The target is a HigA family addiction module antidote protein from Aurantimonadaceae.

Target sequence: MPSFARPIHPGEYLREEYLVPLGLSAGSLARRLSLPRTRIERIVKKEVGISSDTALRLGRYFGTRQQFWTNFQHAYELETGARTLAGELEAITPRSEEQGAA

Starting nanobody, numbered sequentially along the chain: EVQLVESGGGLVRAGGSLRLSCAASLRTLTSGPYGMGWFRQDPGKEREFVAAIFLRSGYTSYPDSVKGRFTISKDNARNAVYLQMNNLKPEDTAVYYCAVTDDFLFTPSTVLYWGQGTQVTVSS

Backbone model:
Amino acid sequence: MPSFARPIHPGEYLREEYLVPLGLSAGSLARRLSLPRTRIERIVKKEVGISSDTALRLGRYFGTRQQFWTNFQHAYELETGARTLAGELEAITPRSEEQGAA
Amino acid sequence: EVQLVESGGGLVRAGGSLRLSCAASLRTLTSGPYGMGWFRQDPGKEREFVAAIFLRSGYTSYPDSVKGRFTISKDNARNAVYLQMNNLKPEDTAVYYCAVTDDFLFTPSTVLYWGQGTQVTVSS
């Protein structure tokens, strides 16, 4: 599976692949999505993730597949979570490796 | 539909270099958020990711097996990408396929269009 050299926050992707090339500000996008400006601003600043509500609006506006933005958010959370939780995950014994498990 | 035209493959000795090119015909990809890049394949094996670049942002990605040796670049005016392959090794021998995606992931399942493939052979 290919991966970026670092995990890409969906807000960074939205900014760099959509807003900048299209000349859209966060405020302009927020207005088009009928959302508060601050919600889009925080997303593009990588301060918060993309909720399902926002994901559906982005998909409608930009014409992406229905689950594109939610899948992106989930992939980002899993990638960053795997790094943060690595030690705790290693401490969990898979059920198939438990003594006496078949 | 997008038609991908690959070139630049061939035979080279280990330690040598090749430059692959892929031009997209039939429509301009820069109007959308597309990634372009390369996979490679040995007969009987699955396609292996080699390099990708997102055409708007310029973000690039490489697996560890080629990092530092391969560089992908884009020429948006020509609707094309290039793969500079340096310090080639016999294990780099494969058919190299150009590919396009509209996804944030660049995997065989997210590829929209494949090129026909170009053979790269690295002799020891």
């Amino acid at each position: 599976m290919p991966s970026f050299a670092r995990p890409i926050h969906p807000g960074e992707y939205l900014r760099e692949e959509y807003l900048v090339p299209l000349g859209l500000s966060a405020g302009s996008l927020a207005r088009r999505l009928s959302l508060p400006r601050t919600r889009i601003e925080r997303i593009v600043k990588k301060e918060v993730g993309i909720s399902s509500d926002t994901a559906l609006r982005l998909g409608r506006y930009f014409g992406t597949r229905q689950q594109f933005w939610t899948n992106f958010q989930h992939a980002y959370e899993l990638e960053t979570g795997a790094r943060t939780l690595a030690g705790e995950l290693e401490a969990i014994t898979p059920r198939s490796e438990e003594q006496g498990a078949a | 539909e997008v038609q991908l035209v690959e070139s630049g493959g061939g035979l080279v000795r280990a330690g040598g270099s090749l430059r692959l090119s892929c031009a997209a015909s039939l429509r301009t990809l820069t109007s959308g958020p597309y990634g372009m890049g390369w996979f490679r394949q040995d007969p009987g094996k699955e396609r292996e990711f080699v390099a990708a670049i997102f055409l708007r942002s310029g973000y690039t990605s490489y697996p560890d097996s080629v990092k530092g040796r391969f560089t992908i670049s884009k020429d948006n005016a020509r609707n094309a990408v290039y793969l500079q392959m340096n310090n080639l090794k016999p294990e780099d021998t494969a058919v190299y396929y150009c590919a396009v995606t509209d996804d944030f992931l660049f995997t065989p399942s997210t590829v929209l269009y494949w090129g026909q493939g170009t053979q790269v052979t690295v002799s020891s």

All structures and binding effects described here are computed, not measured.

## Mutant 1

Y59→R/F104→L comes out behind the starting nanobody in the prediction. In that parent, CDR2 residue Y59 lies against the target's F4 and I8 and hydrogen-bonds to E12, while CDR3 residue F104 rests on the target's F68, N71, F72 and A75. Both aromatic rings are removed, and the mutant cannot be placed reliably, so neither loss can be singled out.

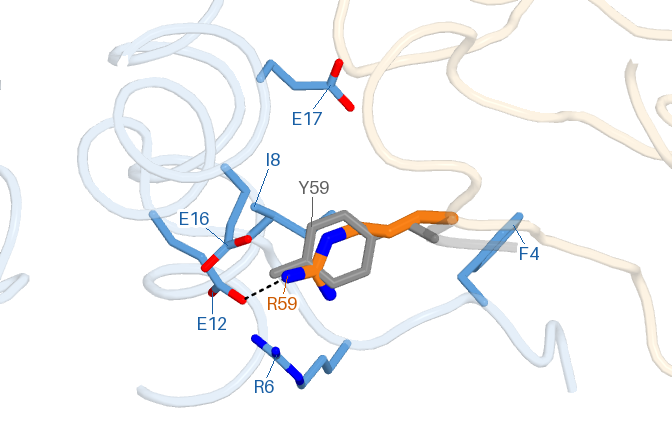
Y59→R near target F4, I8 and E12, with the old side chain gray, the new one orange and target residues blue. Throughout, dashed lines are the polar contacts of just the one model drawn; the text counts only contacts that most of the models share.

## Mutant 2

With R56→N/Y59→R, predicted affinity is higher, and this mutant becomes the parent. In CDR2, N56 keeps the arginine's contacts with target E17 and P21. R59 forms salt bridges with target E12 and E16, a plausible match for this acidic helix. The pose shifts, costing binder S57 and S61 some hydrogen bonding. Since R59 is tolerated here, F104→L is the likelier liability in mutant 1.

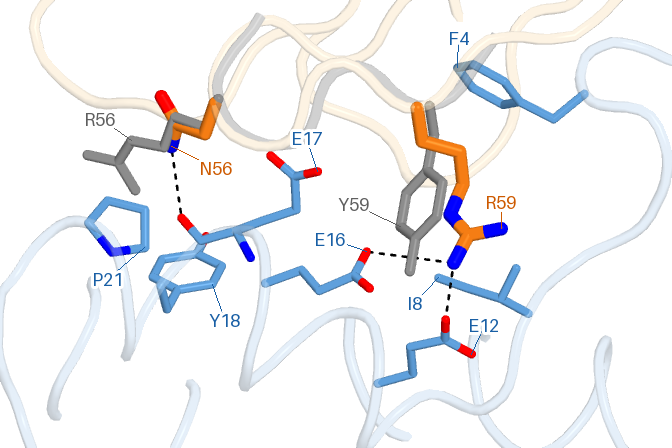
R56→N and Y59→R beside target E12, E16, E17 and P21.

## Mutant 3

The modelled interaction gets much weaker with F104→V/T107→H, and no dependable pose emerges. Binder T107 has no stable contact in the parent, whereas F104 covers the patch around target F68 and F72. Valine is probably too short to replace that ring, though the histidine may also interfere.

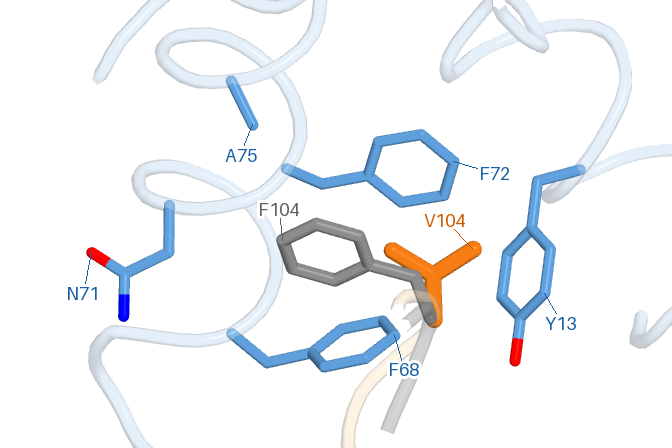
F104→V facing target F68, N71, F72 and A75.

## Mutant 4

P33→G/S57→Y/T60→A gives stronger predicted binding and is carried forward. Where binder S57 only hydrogen-bonded to target E17, Y57 spreads across I8, E12, Y13, E16 and E17, bonding to E12 and, through its backbone, to E17. In CDR1, G33 trades proline's contacts with target E17 and Y18 for a backbone hydrogen bond to E17, plausibly using the amide hydrogen that proline lacks.

As the pose shifts, the backbones of binder Y34 and N56 also engage E17, and R59 loses its salt bridge to E12. Position 60 stays out of contact. The larger footprint and the backbone bonds could both contribute.

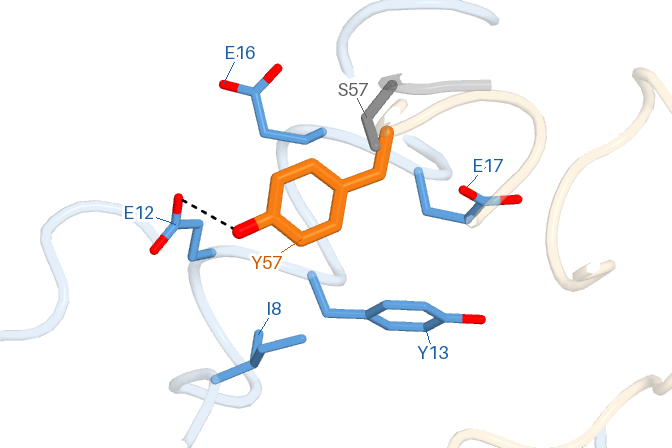
S57→Y against target I8, E12, Y13, E16 and E17.

## Mutant 5

G32→V/S109→E is more likely to bind, by the model, and replaces the parent. Binder G32 only grazes target E17 and Y18, but valine settles against both and reaches P21 and L22. Binder N56 also exchanges its bond to the E17 backbone for one to the side chain. Position 109 in CDR3 makes no lasting contact either way, so filling the largely hydrophobic patch at position 32 is the more evident explanation.

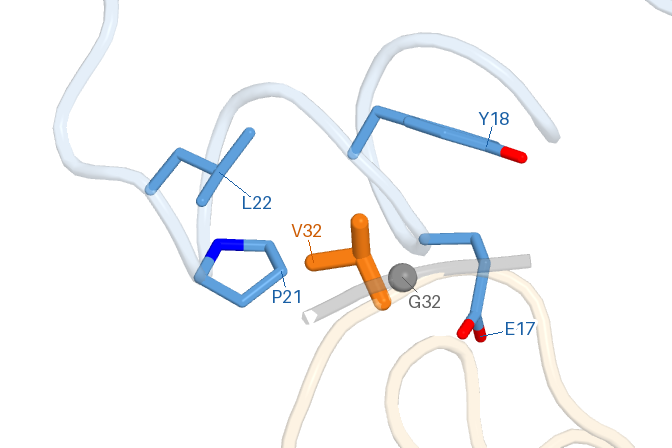
G32→V beside target E17, Y18, P21 and L22.

## Mutant 6

Predicted affinity is far lower for Y34→N/D103→Y, whose pose is uncertain. In the parent, the Y34 backbone bonds to target E17, and D103 in CDR3 forms a salt bridge with target R65. Tyrosine cannot supply that negative charge. Asparagine could keep the backbone bond, but the lost ring may help shape CDR1.

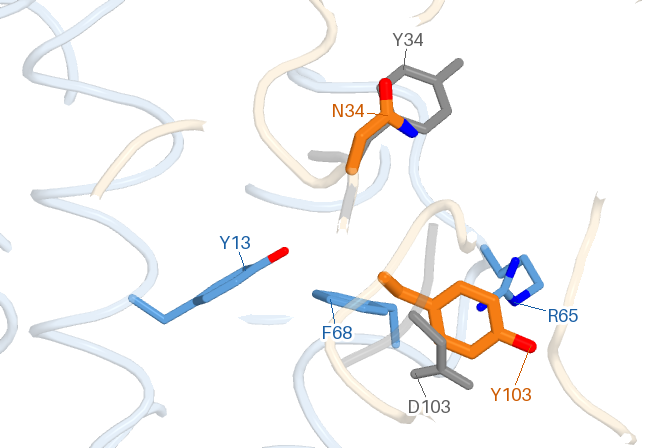
Y34→N and D103→Y laid onto the parent's pose, near target Y13, R65 and F68.

## Mutant 7

G35→A/V111→F comes out ahead in the prediction and is the new parent. Neither position, in CDR1 and CDR3 respectively, touches the target consistently before or after. Elsewhere, binder F106 gains contact with target F4, and binder F54 leaves I8. The loops may be better supported, but the contacts do not clearly explain the gain.

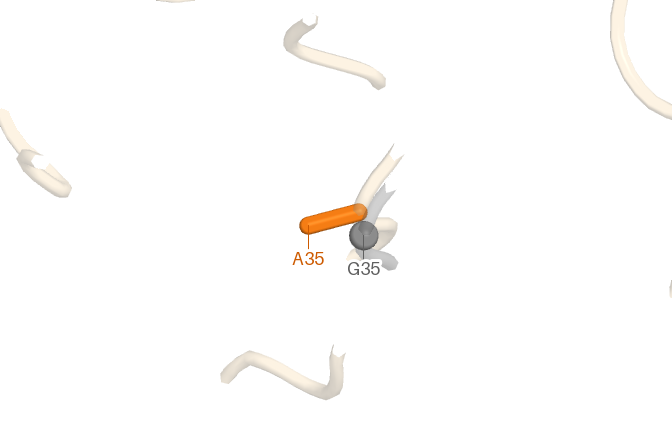
G35→A, with no target residue close enough to draw.

## Mutant 8

Reverting two positions, V32→G/Y57→S, makes predicted binding much weaker. Glycine gives up target P21 and L22, while serine retains E16 and E17 but loses I8, E12 and Y13. Binder G33 also loses its bond to E17. Binder R59 moves from target R6 back to salt bridges with E12 and E16, yet these do not compensate, suggesting that close surface coverage matters more than those charge pairs.

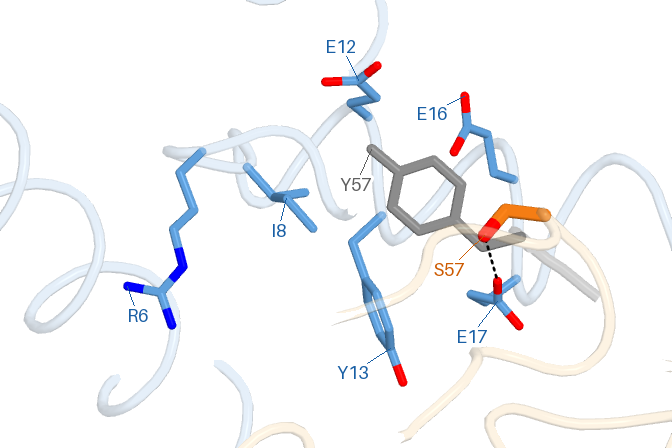
Y57→S near target I8, E12, Y13, E16 and E17.

## Mutant 9

F54→W/D102→F falls far behind the parent in the prediction. In CDR2, F54 touches target F4 and Y13, whereas the bulkier tryptophan holds only Y13. In CDR3, F102 exchanges a salt bridge with target R65 for a glancing contact with F68. Binder Y57 also loses target Y13, and S61 loses S3 and F4. Poorer fit and lost charge pairing may both count.

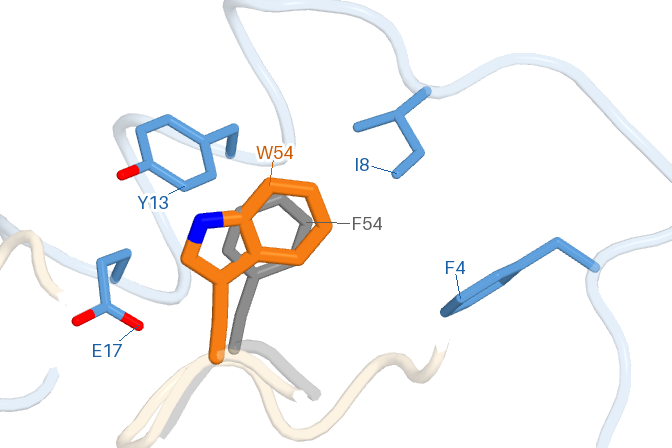
F54→W among target F4, I8, Y13 and E17.

## Mutant 10

G33→D/F104→Y is much less likely to bind, by the model, and has no well-defined pose. Aspartate puts a negative charge where binder G33 bonds to target E17, inviting repulsion. Tyrosine adds a hydroxyl to the ring that contacts target P2, F68, N71, F72 and A75, where it may lack room or a partner. Either could account for the result.

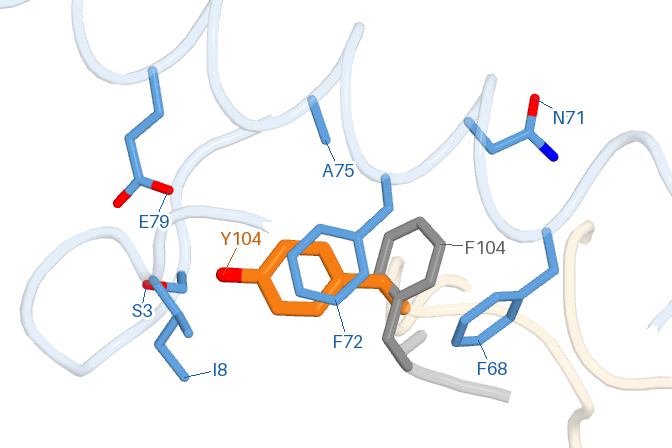
F104→Y near target F68, N71, F72 and A75.

## Mutant 11

For F54→L/F106→S, the modelled interaction is far weaker and the binder's placement is unresolved. Both of the parent's phenylalanines touch target F4, and F54 also meets Y13. Smaller side chains at both positions probably leave this aromatic surface poorly covered.

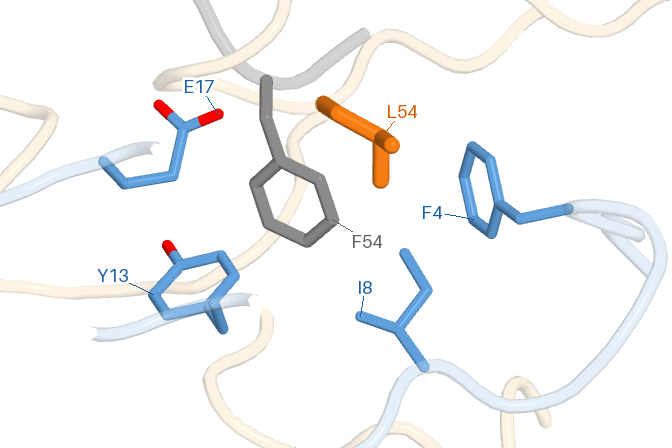
F54→L near target F4, I8, Y13 and E17.

## Mutant 12

Y34→H/D102→W sharply lowers predicted affinity, leaving no trustworthy pose. Tryptophan removes the charge with which binder D102 pairs with target R65, and histidine alters a residue whose backbone bonds to target E17. As in mutant 6, the effects of changing Y34 and losing an aspartate cannot be separated.

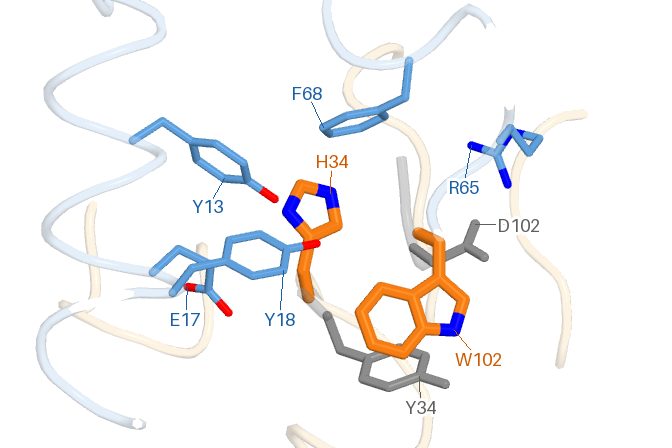
Y34→H and D102→W laid onto the parent's pose, near target E17, Y18, R65 and F68.

## Mutant 13

Predicted binding is much weaker with the triple reversion V32→G/N56→R/R59→Y. Glycine again abandons target P21 and L22. R56 keeps its backbone bond to target E17 but lacks asparagine's side-chain bond. Y59 preserves arginine's contacts with target R6 and I8, including the bond to the R6 backbone. The visible losses therefore point to positions 32 and 56.

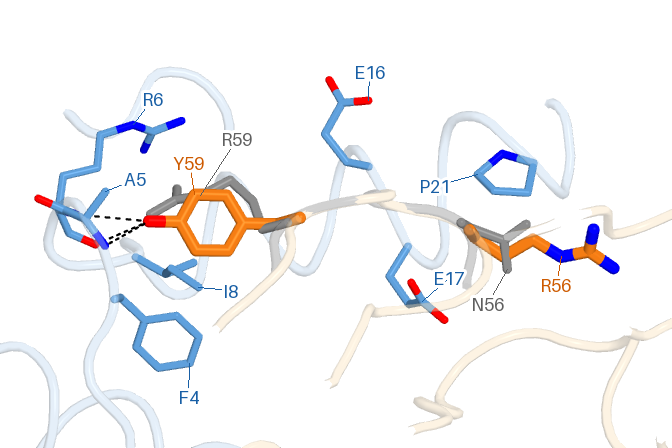
N56→R and R59→Y near target R6, I8, E17 and P21.

## Mutant 14

L55→N/R59→M leaves predicted affinity about the same, and the parent stays. Position 55 in CDR2 only brushes target E17 with either residue. Methionine loses the hydrogen bond to target R6 but removes a positive charge from beside it, keeps contact with R6 and I8, and adds F4. Binder Y62 gains a backbone bond with target S3. These changes may offset one another.

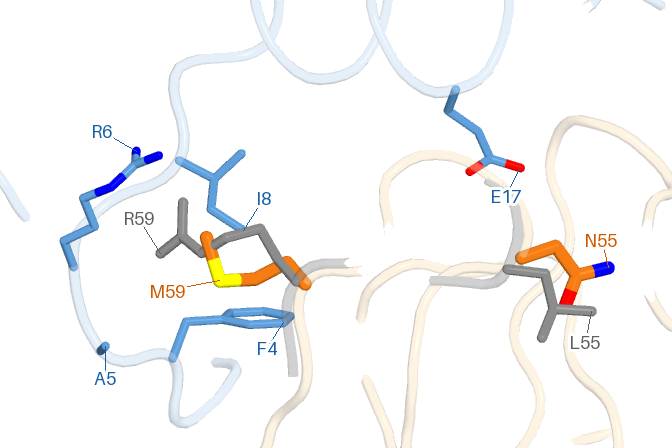
L55→N and R59→M near target F4, R6, I8 and E17.

## Mutant 15

The prediction puts R59→W/D102→L behind the parent. W59 touches target F4, R6 and I8, just as methionine does without apparent cost. L102 loses the salt bridge to target R65 and only skims F68. The missing aspartate is thus the likelier cause, although tryptophan's bulk is not ruled out.

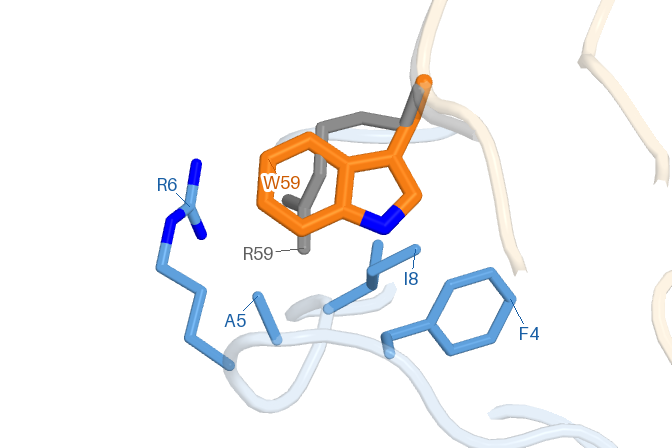
R59→W against target F4, R6 and I8.

## Mutant 16

With V32→I/S61→V, the modelled interaction is essentially unchanged, and the parent is kept. Isoleucine still covers target Y18, P21 and L22, though not E17. V61 in CDR2 loses serine's bond to the target S3 backbone and its contact with F4. Binder F54 and F106 also leave F4, with F54 picking up I8. These contacts appear able to rearrange at little net cost.

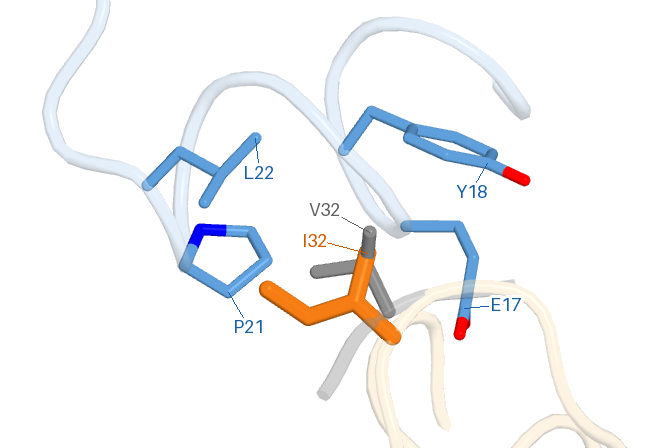
V32→I beside target E17, Y18, P21 and L22.

## What the predictions favor

Mutant 7 is the best design overall, with a confidently modelled interface and far stronger predicted binding than the start. It carries G32→V, P33→G, G35→A, R56→N, S57→Y, Y59→R, T60→A, S109→E and V111→F.

Final sequence: EVQLVESGGGLVRAGGSLRLSCAASLRTLTSVGYAMGWFRQDPGKEREFVAAIFLNYGRASYPDSVKGRFTISKDNARNAVYLQMNNLKPEDTAVYYCAVTDDFLFTPETFLYWGQGTQVTVSS

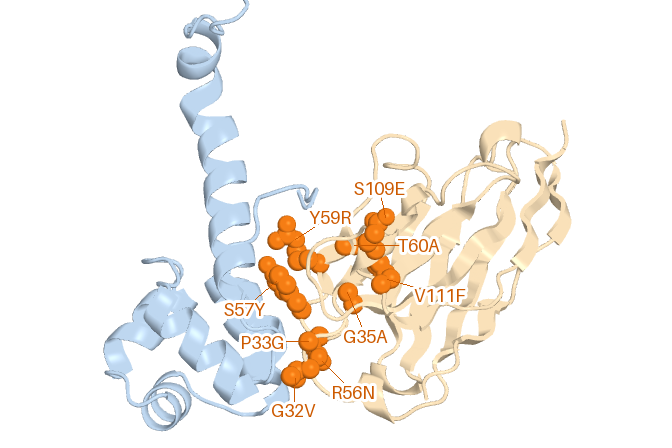
The final complex, with the target pale blue, the binder pale orange and side chains that differ from the start as orange spheres.

Every mutant combines substitutions, so preferences at single positions are inferences. The predictions favor surrounding target E17 with backbone hydrogen bonds from binder positions 33, 34, 56 and 57, with glycine at 33 and asparagine at 56. On either side, they favor a branched hydrophobic residue at 32 against target Y18, P21 and L22, and tyrosine at 57 across target I8, E12 and Y13.

They also favor phenylalanine at 104 for the target's F68 and F72 patch, phenylalanines at 54 and 106 near target F4, and aspartates at 102 and 103 facing target R65. Binder positions 55, 59 and 61 appear more tolerant.

The changes to avoid, by the model, are shrinking 32 or 57, replacing F104 even with leucine or tyrosine, and exchanging either aspartate for a hydrophobic residue. Changes to Y34 or F54, and an acidic residue at 33, also occur only in mutants with weaker predicted binding.